# Substitutions in a minibinder against endonuclease YncB

The surface covered by the binder had two parts: a leucine-rich helix near the target's N terminus, and a patch of strands with their neighboring loops. It belonged to endonuclease YncB, a thermonuclease-family protein from Hyphomicrobiales.

Our target: MRSTSLYALLLLLAAFIGHPAAASGDHLISGPVEAKLIRVVDGDTLLVSAAPWPGHSIETYVRLRGIDAPELHAKCEATRLAAQQARDGLSRLLTTKVSLLAISGDKYYGRVLADIRLEDGRSVADVLLASGLVKSYDGGRKPLHPCN

Our starting minibinder, 93 residues long: SLFETFVEIFKDLKELIKILEEENPDGDPEADIVIKILQKMLDEAFLNALRAVQLMKTGDPAIRAYLKAQVKLNKFIIKHSKRFIRGFRRRKQ

The predicted pose of the binder on its target:
């Protein structure tokens, strides 16, 4: 009898869709939220342990807002090498402590969008852009990266 | 506190997702839908925990009302997801 299970799922969807998420849906969470760097995934994504409250931590992926790094698994070797350079550049820039700012949801499960500020006040995204390792990205069409 | 409530909701959602992913190797489409709903709620629960910390600083009554409504919705969905899992297990026998 699948109609009872499907009905329960439809009720869950209706409750979720009808929620007044619009009241807070597009608002950024200003932060700062302190986090421990676990791993740099690529030139625009890292895994952190966010500790917004003593005794509580939550692991999440963080995508850096406003930039796009070359893909590590691209078919083209030139793009793969550029991707490695971007990842290494981000790794050299970061310490074990990071501050998350302007936090919002992302379209991918388990990932948030955020700005990261270095202890000296510089934006990580701006430093990477100035270095030429990543390209500007506003969520539309992804920029082109090197490929032969 | 609302913060601690969303931390517990996050933990409950994560456990339910783990259970369903482990028990759905055949890709049952109803289970896949429930997993996707829970995954979206998991991400929102994390953000709502952060909003609850900000609420402690600001006292914004609209955010408080929103977070209280979210607690009710999340608890409802967790309850029915557990019921779904019990029914799913019986069908897999």
């Amino acid at each position: 009898m699948r109609s009872t299970s499907l009905y329960a799922l439809l009720l869950l969807l209706a409750a979720f869709i009808g929620h007044p998420a619009a009241a807070s849906g597009d608002h950024l969470i200003s932060g700062p939220v302190e986090a421990k760097l676990i791993r740099v995934v690529d030139g625009d994504t890292l895994l952190v342990s966010a500790a917004p409250w003593p005794g509580h931590s939550i692991e999440t992926y963080v995508r850096l807002r406003g930039i796009d790094a070359p893909e590590l698994h691209a078919k083209c070797e030139a793009t793969r090498l550029a991707a490695q350079q971007a990842r290494d550049g981000l790794s050299r820039l970061l310490t074990t402590k990071v501050s998350l700012l302007a936090i919002s949801g992302d379209k991918y499960y388990g990932r948030v969008l955020a700005d990261i500020r270095l202890e000296d006040g510089r934006s990580v995204a701006d430093v990477l852009l100035a270095s030429g390792l990543v390209k500007s990205y506003d969520g539309g069409r992804k920029p082109l990266h090197p490929c032969n | 506190s609302l913060f601690e409530t969303f931390v517990e909701i996050f933990k409950d959602l994560k456990e339910l997702i783990k259970i369903l992913e482990e028990e759905n190797p055949d890709g049952d489409p109803e289970a896949d839908i429930v997993i996707k709903i829970l995954q979206k709620m998991l991400d929102e629960a994390f953000l709502n925990a952060l909003r609850a910390v900000q609420l402690m600083k600001t006292g914004d009554p609209a955010i408080r009302a929103y977070l209280k409504a979210q607690v009710k919705l999340n608890k409802f969905i967790i309850k029915h997801s557990k019921r779904f899992i019990r029914g799913f297990r019986r069908r897999k026998q």

Every structure here was computed, and each substitution's effect was inferred from the predicted interface rather than measured. Residues are the binder's unless I assign them to the target, and the parent sequence means the best design up to that point.

## 1. p.Ile63Leu and p.Phe76Ala

Following these substitutions, the target was predicted to be bound better than by the starting sequence, which had no reliable placement. Leu63 now rested against target His27, and Ala76 against target Leu12. Removing the bulky ring may have let the binder's third helix approach, but neither change was tested alone. Both were carried forward.

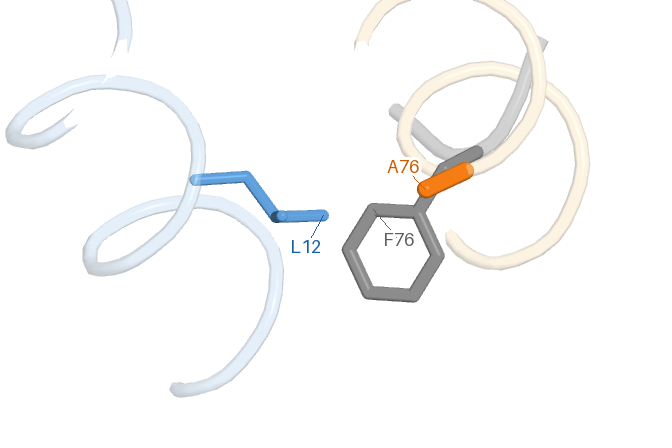
Here is p.Phe76Ala beside target Leu12, with the old side chain gray, the new one orange and the target blue. These views use one predicted model apiece and draw its polar contacts as dashes; a bond that most other predictions lack is treated as absent in the text.

## 2. p.Leu63Tyr and p.Ala76Ile

With these changes made, the binder was expected to bind about equally well. The larger side chains lost their packing on target His27 and Leu12 and only grazed other residues. The binder shifted, trading contacts along the target helix, which perhaps compensated. The parent sequence stayed.

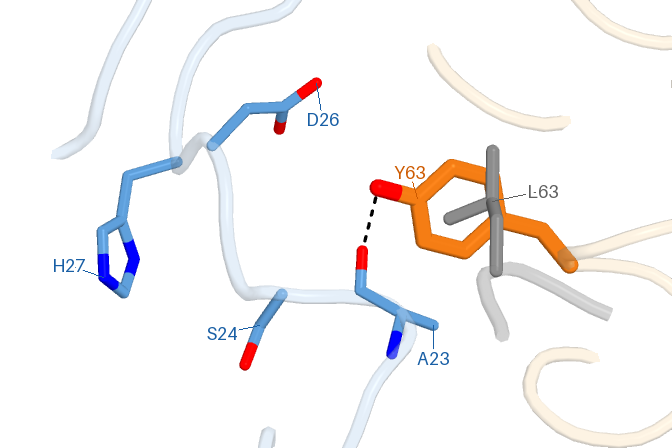
We see p.Leu63Tyr with target Ala23, Ser24, Asp26 and His27.

## 3. p.Lys11Gln and p.Ile77Val

This variant was predicted to bind about as avidly as the parent sequence, and was not kept. Gln11 only brushed target His56, where lysine had packed, while the shorter Val77 still reached target Leu9 and Leu12. Either branched hydrophobic residue apparently suited those leucines.

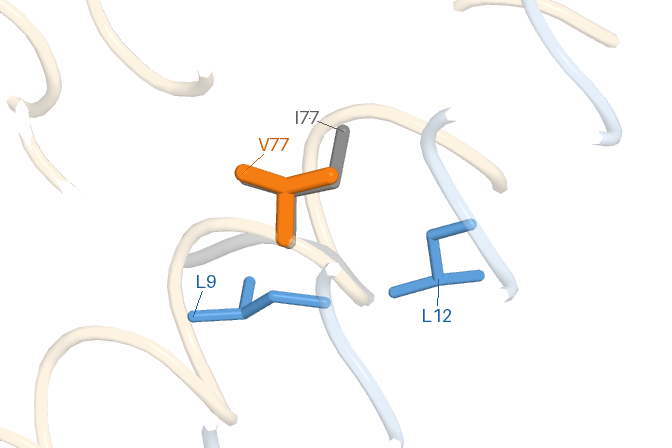
This is p.Ile77Val beside target Leu9 and Leu12.

## 4. p.Leu50Glu and p.Leu73Trp

Following this pair, modelled binding was far worse, and the parent sequence stayed. Leu50 had nestled against target Ile29, Val33 and Pro52, and Leu73 against target Leu12 and Phe16; the variant could not be placed reliably. Burying a charge among hydrophobic groups is costly, and tryptophan may have been too bulky, so either could have been responsible.

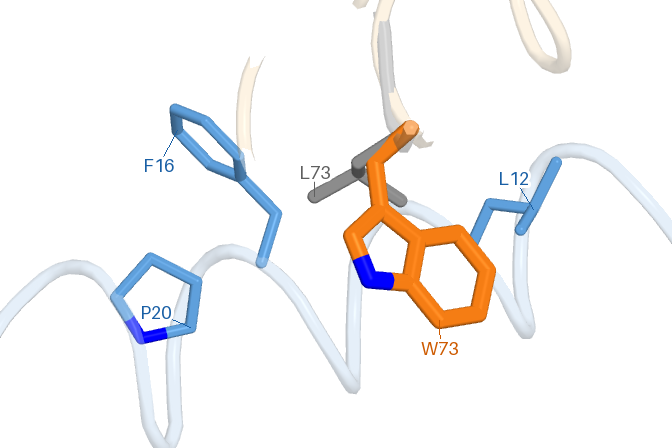
Laid onto the earlier pose, p.Leu73Trp appears with target Leu12, Phe16 and Pro20.

## 5. p.Ile33Trp and p.Lys40Trp

With both tryptophans introduced, the binder was expected to bind worse, and neither was kept. Ile33 had touched target Leu6, while Lys40 had lain along target Leu13, Phe16 and Ile17 and hydrogen-bonded to target Tyr109. No dependable pose remained, possibly because the large rings crowded the target helix.

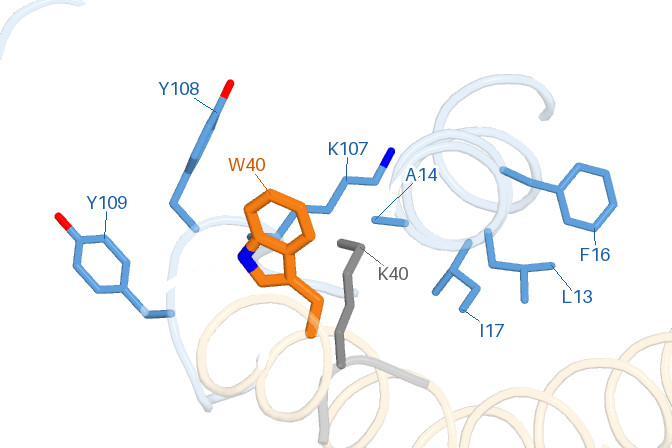
Around p.Lys40Trp are target Leu13, Phe16, Ile17 and Tyr109.

## 6. p.Arg51Phe and p.Leu63Phe

This variant was predicted to bind less avidly than the parent sequence, and was dropped. Arg51 had leaned on target Ile29, and Leu63 on target His27. Rigid rings may have fitted less readily than flexible chains, though the variant's placement was too uncertain to tell.

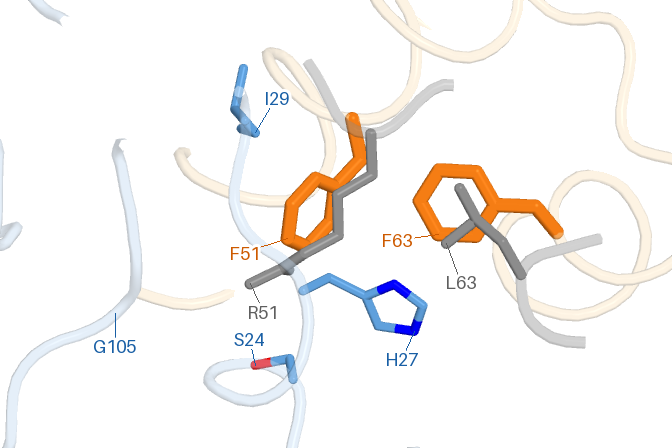
Here are p.Arg51Phe and p.Leu63Phe with target Ser24, His27, Ile29 and Gly105.

## 7. p.Ala62Gln

Following this substitution, the target was expected to be bound about as well as by the parent sequence, which stayed. Both alanine and glutamine merely skimmed target His27, suggesting a peripheral position. A new contact between Tyr66 and target Ala21 brought no evident benefit.

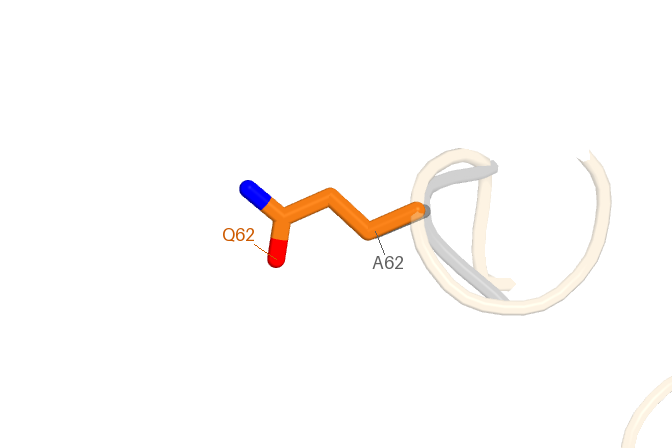
This is p.Ala62Gln, with no target residue near enough to draw.

## 8. p.Phe10Tyr and p.Lys40Leu

Once these changes were made, the binder was predicted to bind far better. Tyr10 preserved the ring's packing against target Ile58 and added a hydrogen bond to the backbone of target Glu59, something phenylalanine's side chain cannot offer. Leu40 kept only target Phe16 among lysine's partners.

The pose also shifted: Lys14 formed a salt bridge with target Glu59 and Phe3 reached target Pro52 and His56, while Val7 left target Trp53. The new hydroxyl was a plausible contributor, but was never isolated. This became the parent sequence.

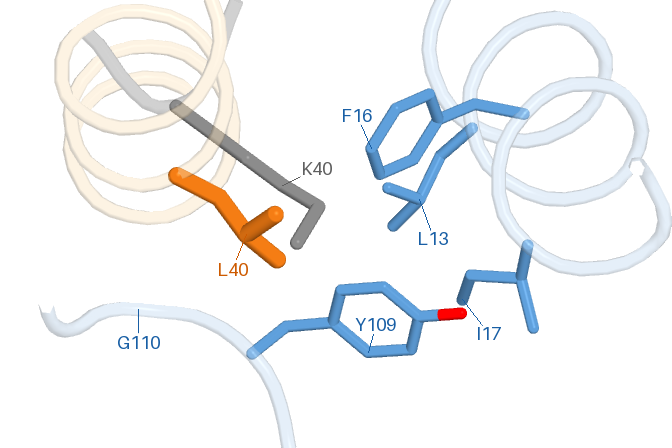
We see p.Lys40Leu with target Leu13, Phe16, Ile17 and Tyr109.

## 9. p.Glu30Asp and p.Asp43Asn

The binder with this pair was expected to bind less avidly, and was set aside. Asp30 kept the contact with target Leu6 and gained a salt bridge to target Arg2. Asn43, however, scarcely reached target Gly110, Arg111 and Val112, where aspartate had packed and hydrogen-bonded to the arginine's backbone. Loosening there may have outweighed the new charge pair.

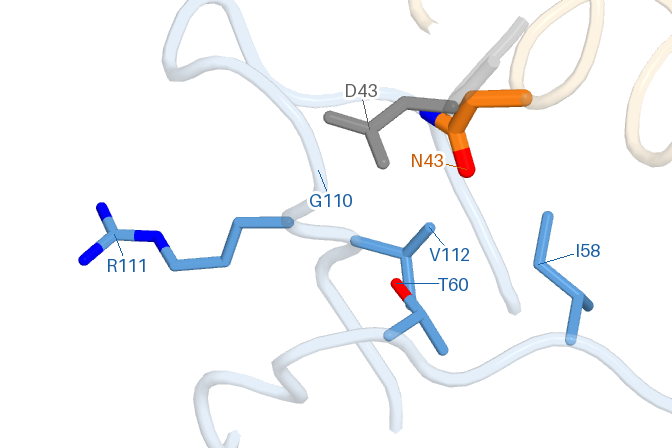
Here p.Asp43Asn appears with target Gly110, Arg111 and Val112.

## 10. p.Asp43Val

Following this single substitution, the target was predicted to be bound far better, and valine was carried forward. Val43 packed against target Gly110, Arg111 and Val112 without aspartate's hydrogen bond. Nearby, Leu40 gained target Lys107 and Leu47 gained target Ile29. I inferred that this site favored close nonpolar packing, which avoided the cost of stripping water from a polar group.

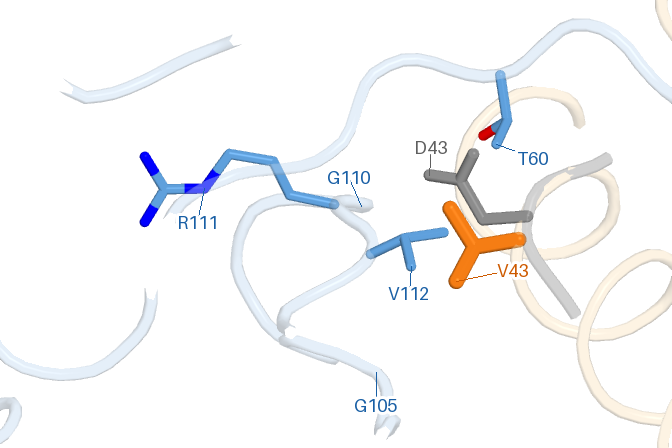
This is p.Asp43Val beside target Thr60, Gly110, Arg111 and Val112.

## 11. p.Asp28Ala and p.Glu30Tyr

With these changes made, computed binding was worse, so the parent sequence stayed. Loop position 28 had no stable target contact either way. Tyr30 kept target Leu6 and added Leu10, but Ile33 and Ile37 lost target Leu6 and Leu9, respectively. The ring may have disturbed its neighbors' fit, despite gains elsewhere along the target helix.

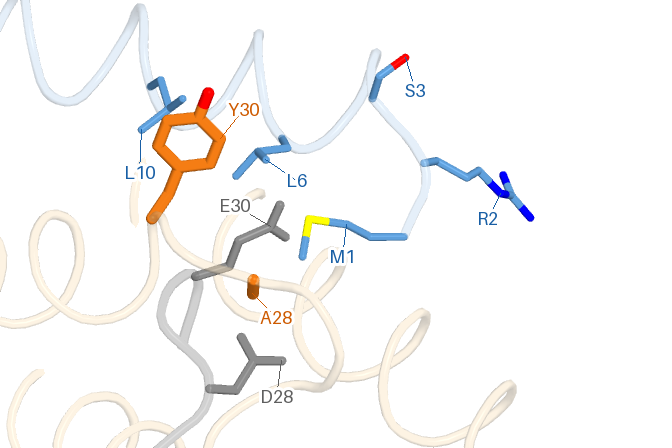
We see p.Glu30Tyr and p.Asp28Ala with target Arg2, Leu6 and Leu10.

## 12. p.His80Leu and p.Arg83Tyr

This variant was predicted to bind about as avidly as the parent sequence, and was not adopted. Leu80 retained histidine's contacts with target Ala8 and Leu9 and reached target Leu12, which Ala76 lost, perhaps an even exchange. Position 83 still only grazed target Ser5.

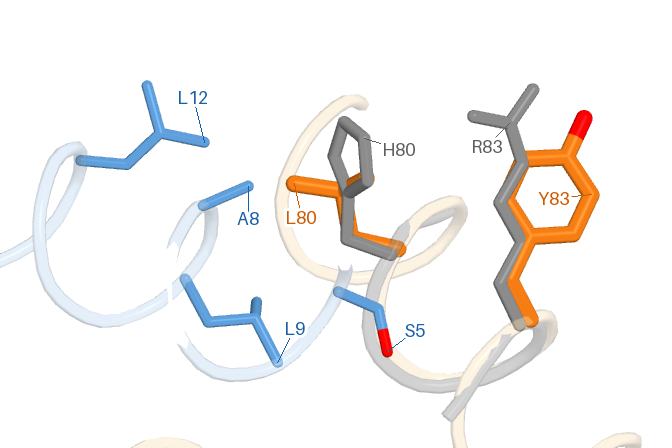
Here are p.His80Leu and p.Arg83Tyr with target Ser5, Ala8, Leu9 and Leu12.

## 13. p.Met41Ala and p.Arg83Gly

Following these truncations, the target was expected to be bound about as well as before, and neither was kept. Ala41 largely gave up methionine's contact with target Phe16, while position 83 remained marginal at target Ser5. The methionine seemed dispensable, although new contacts from Ile37 and Leu40 may have compensated.

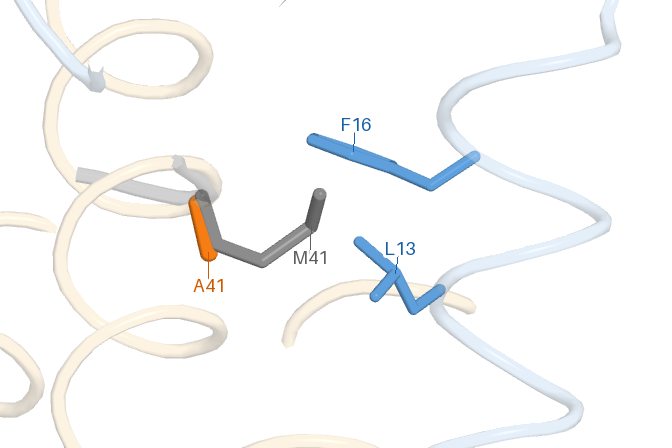
This is p.Met41Ala beside target Leu13 and Phe16.

## 14. p.Leu40Lys and p.Ala49Ile

With this pair in place, the binder was predicted to bind better, and became the parent sequence. The restored Lys40 hydrogen-bonded to the backbone of target Asp106, replacing leucine's contact with target Lys107. Ile49 pressed against target Ile58, which alanine had hardly reached. The polar bond, the fuller packing or both could have helped.

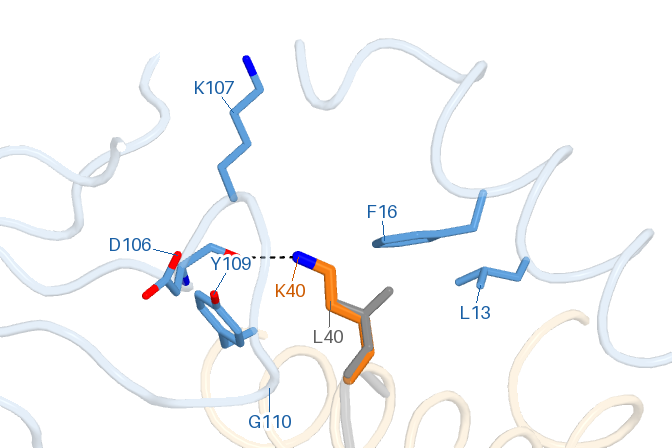
Around p.Leu40Lys are target Phe16, Asp106, Lys107 and Tyr109.

## 15. p.Val53Lys and p.Phe84Asn

This variant was expected to bind far less avidly than the parent sequence, and was discarded. Lys53 kept target Pro52 and bonded to its backbone, but lost valine's packing on target Trp53. Asn84 met target Leu9 instead of Ser3 and Ser5. As the pose shifted, Phe3 and Val7 left target His56 and Ile58. Losing either hydrophobic side chain might have unseated the binder.

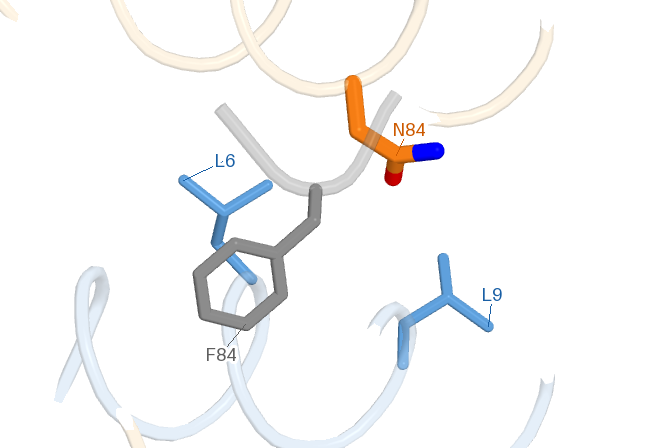
With the old binder laid onto the new pose, p.Phe84Asn appears beside target Leu6 and Leu9.

## 16. p.Lys82Arg and p.Arg83Gly

Following these substitutions, predicted binding was about the same, and the parent sequence stayed. Before and after, position 82 had no lasting target contact and position 83 only brushed target Ser5, which probably explained the tolerance. Glu30 lost target Arg2 without evident cost.

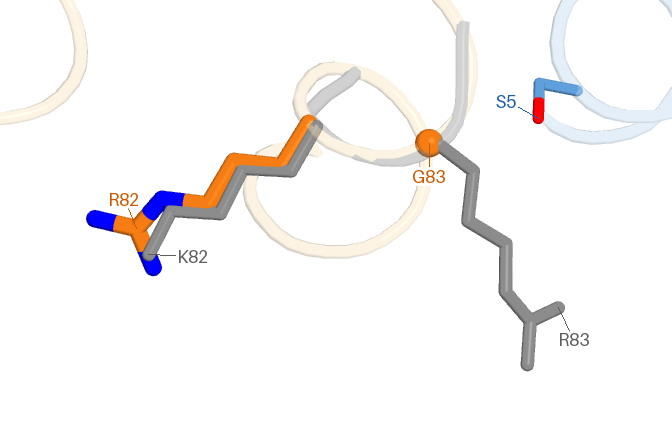
We see p.Arg83Gly and p.Lys82Arg with target Ser5.

## What this target wanted from a binder

The best design overall was variant 14: SLFETFVEIYKDLKELIKILEEENPDGDPEADIVIKILQKMLVEAFLNILRAVQLMKTGDPALRAYLKAQVKLNKAIIKHSKRFIRGFRRRKQ

It carried p.Phe10Tyr, p.Asp43Val, p.Ala49Ile, p.Ile63Leu and p.Phe76Ala, had a confidently modelled interface, and was predicted to bind far better than the start.

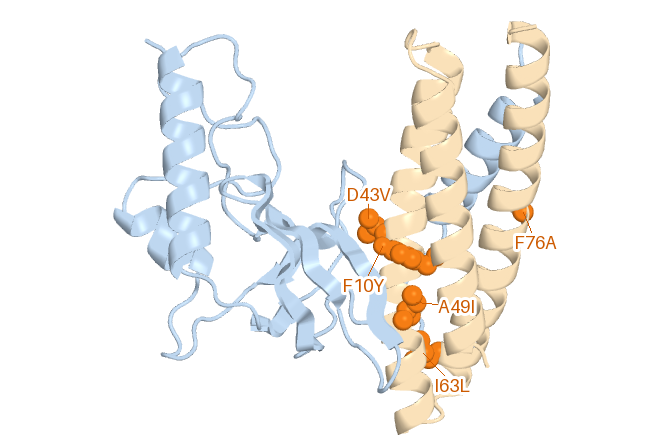
The whole final complex shows the target in pale blue, the binder in pale orange and side chains differing from the start as orange spheres.

Over the target's strands and loops, the predictions favored a hydrophobic face on the binder's second helix: Val43, Phe46, Leu47, Ile49, Leu50 and Val53. Only valine at 43 was shown to help on its own. Beside that face, they favored designs with hydrogen-bond donors, Tyr10 and Lys40, reaching the target's backbone.

Along the target helix, the favored design used aliphatic Ile33, Ile37, Leu73 and Ile77, a small Ala76 and an aromatic Phe84. Positions 62, 82 and 83 tolerated the changes tried. The predictions argued against aspartate at 43 and, with the caution owed to paired substitutions, against asparagine there, charges at 50 or 53, a small polar residue at 84, and large rings at 30, 33, 40, 51 or 73.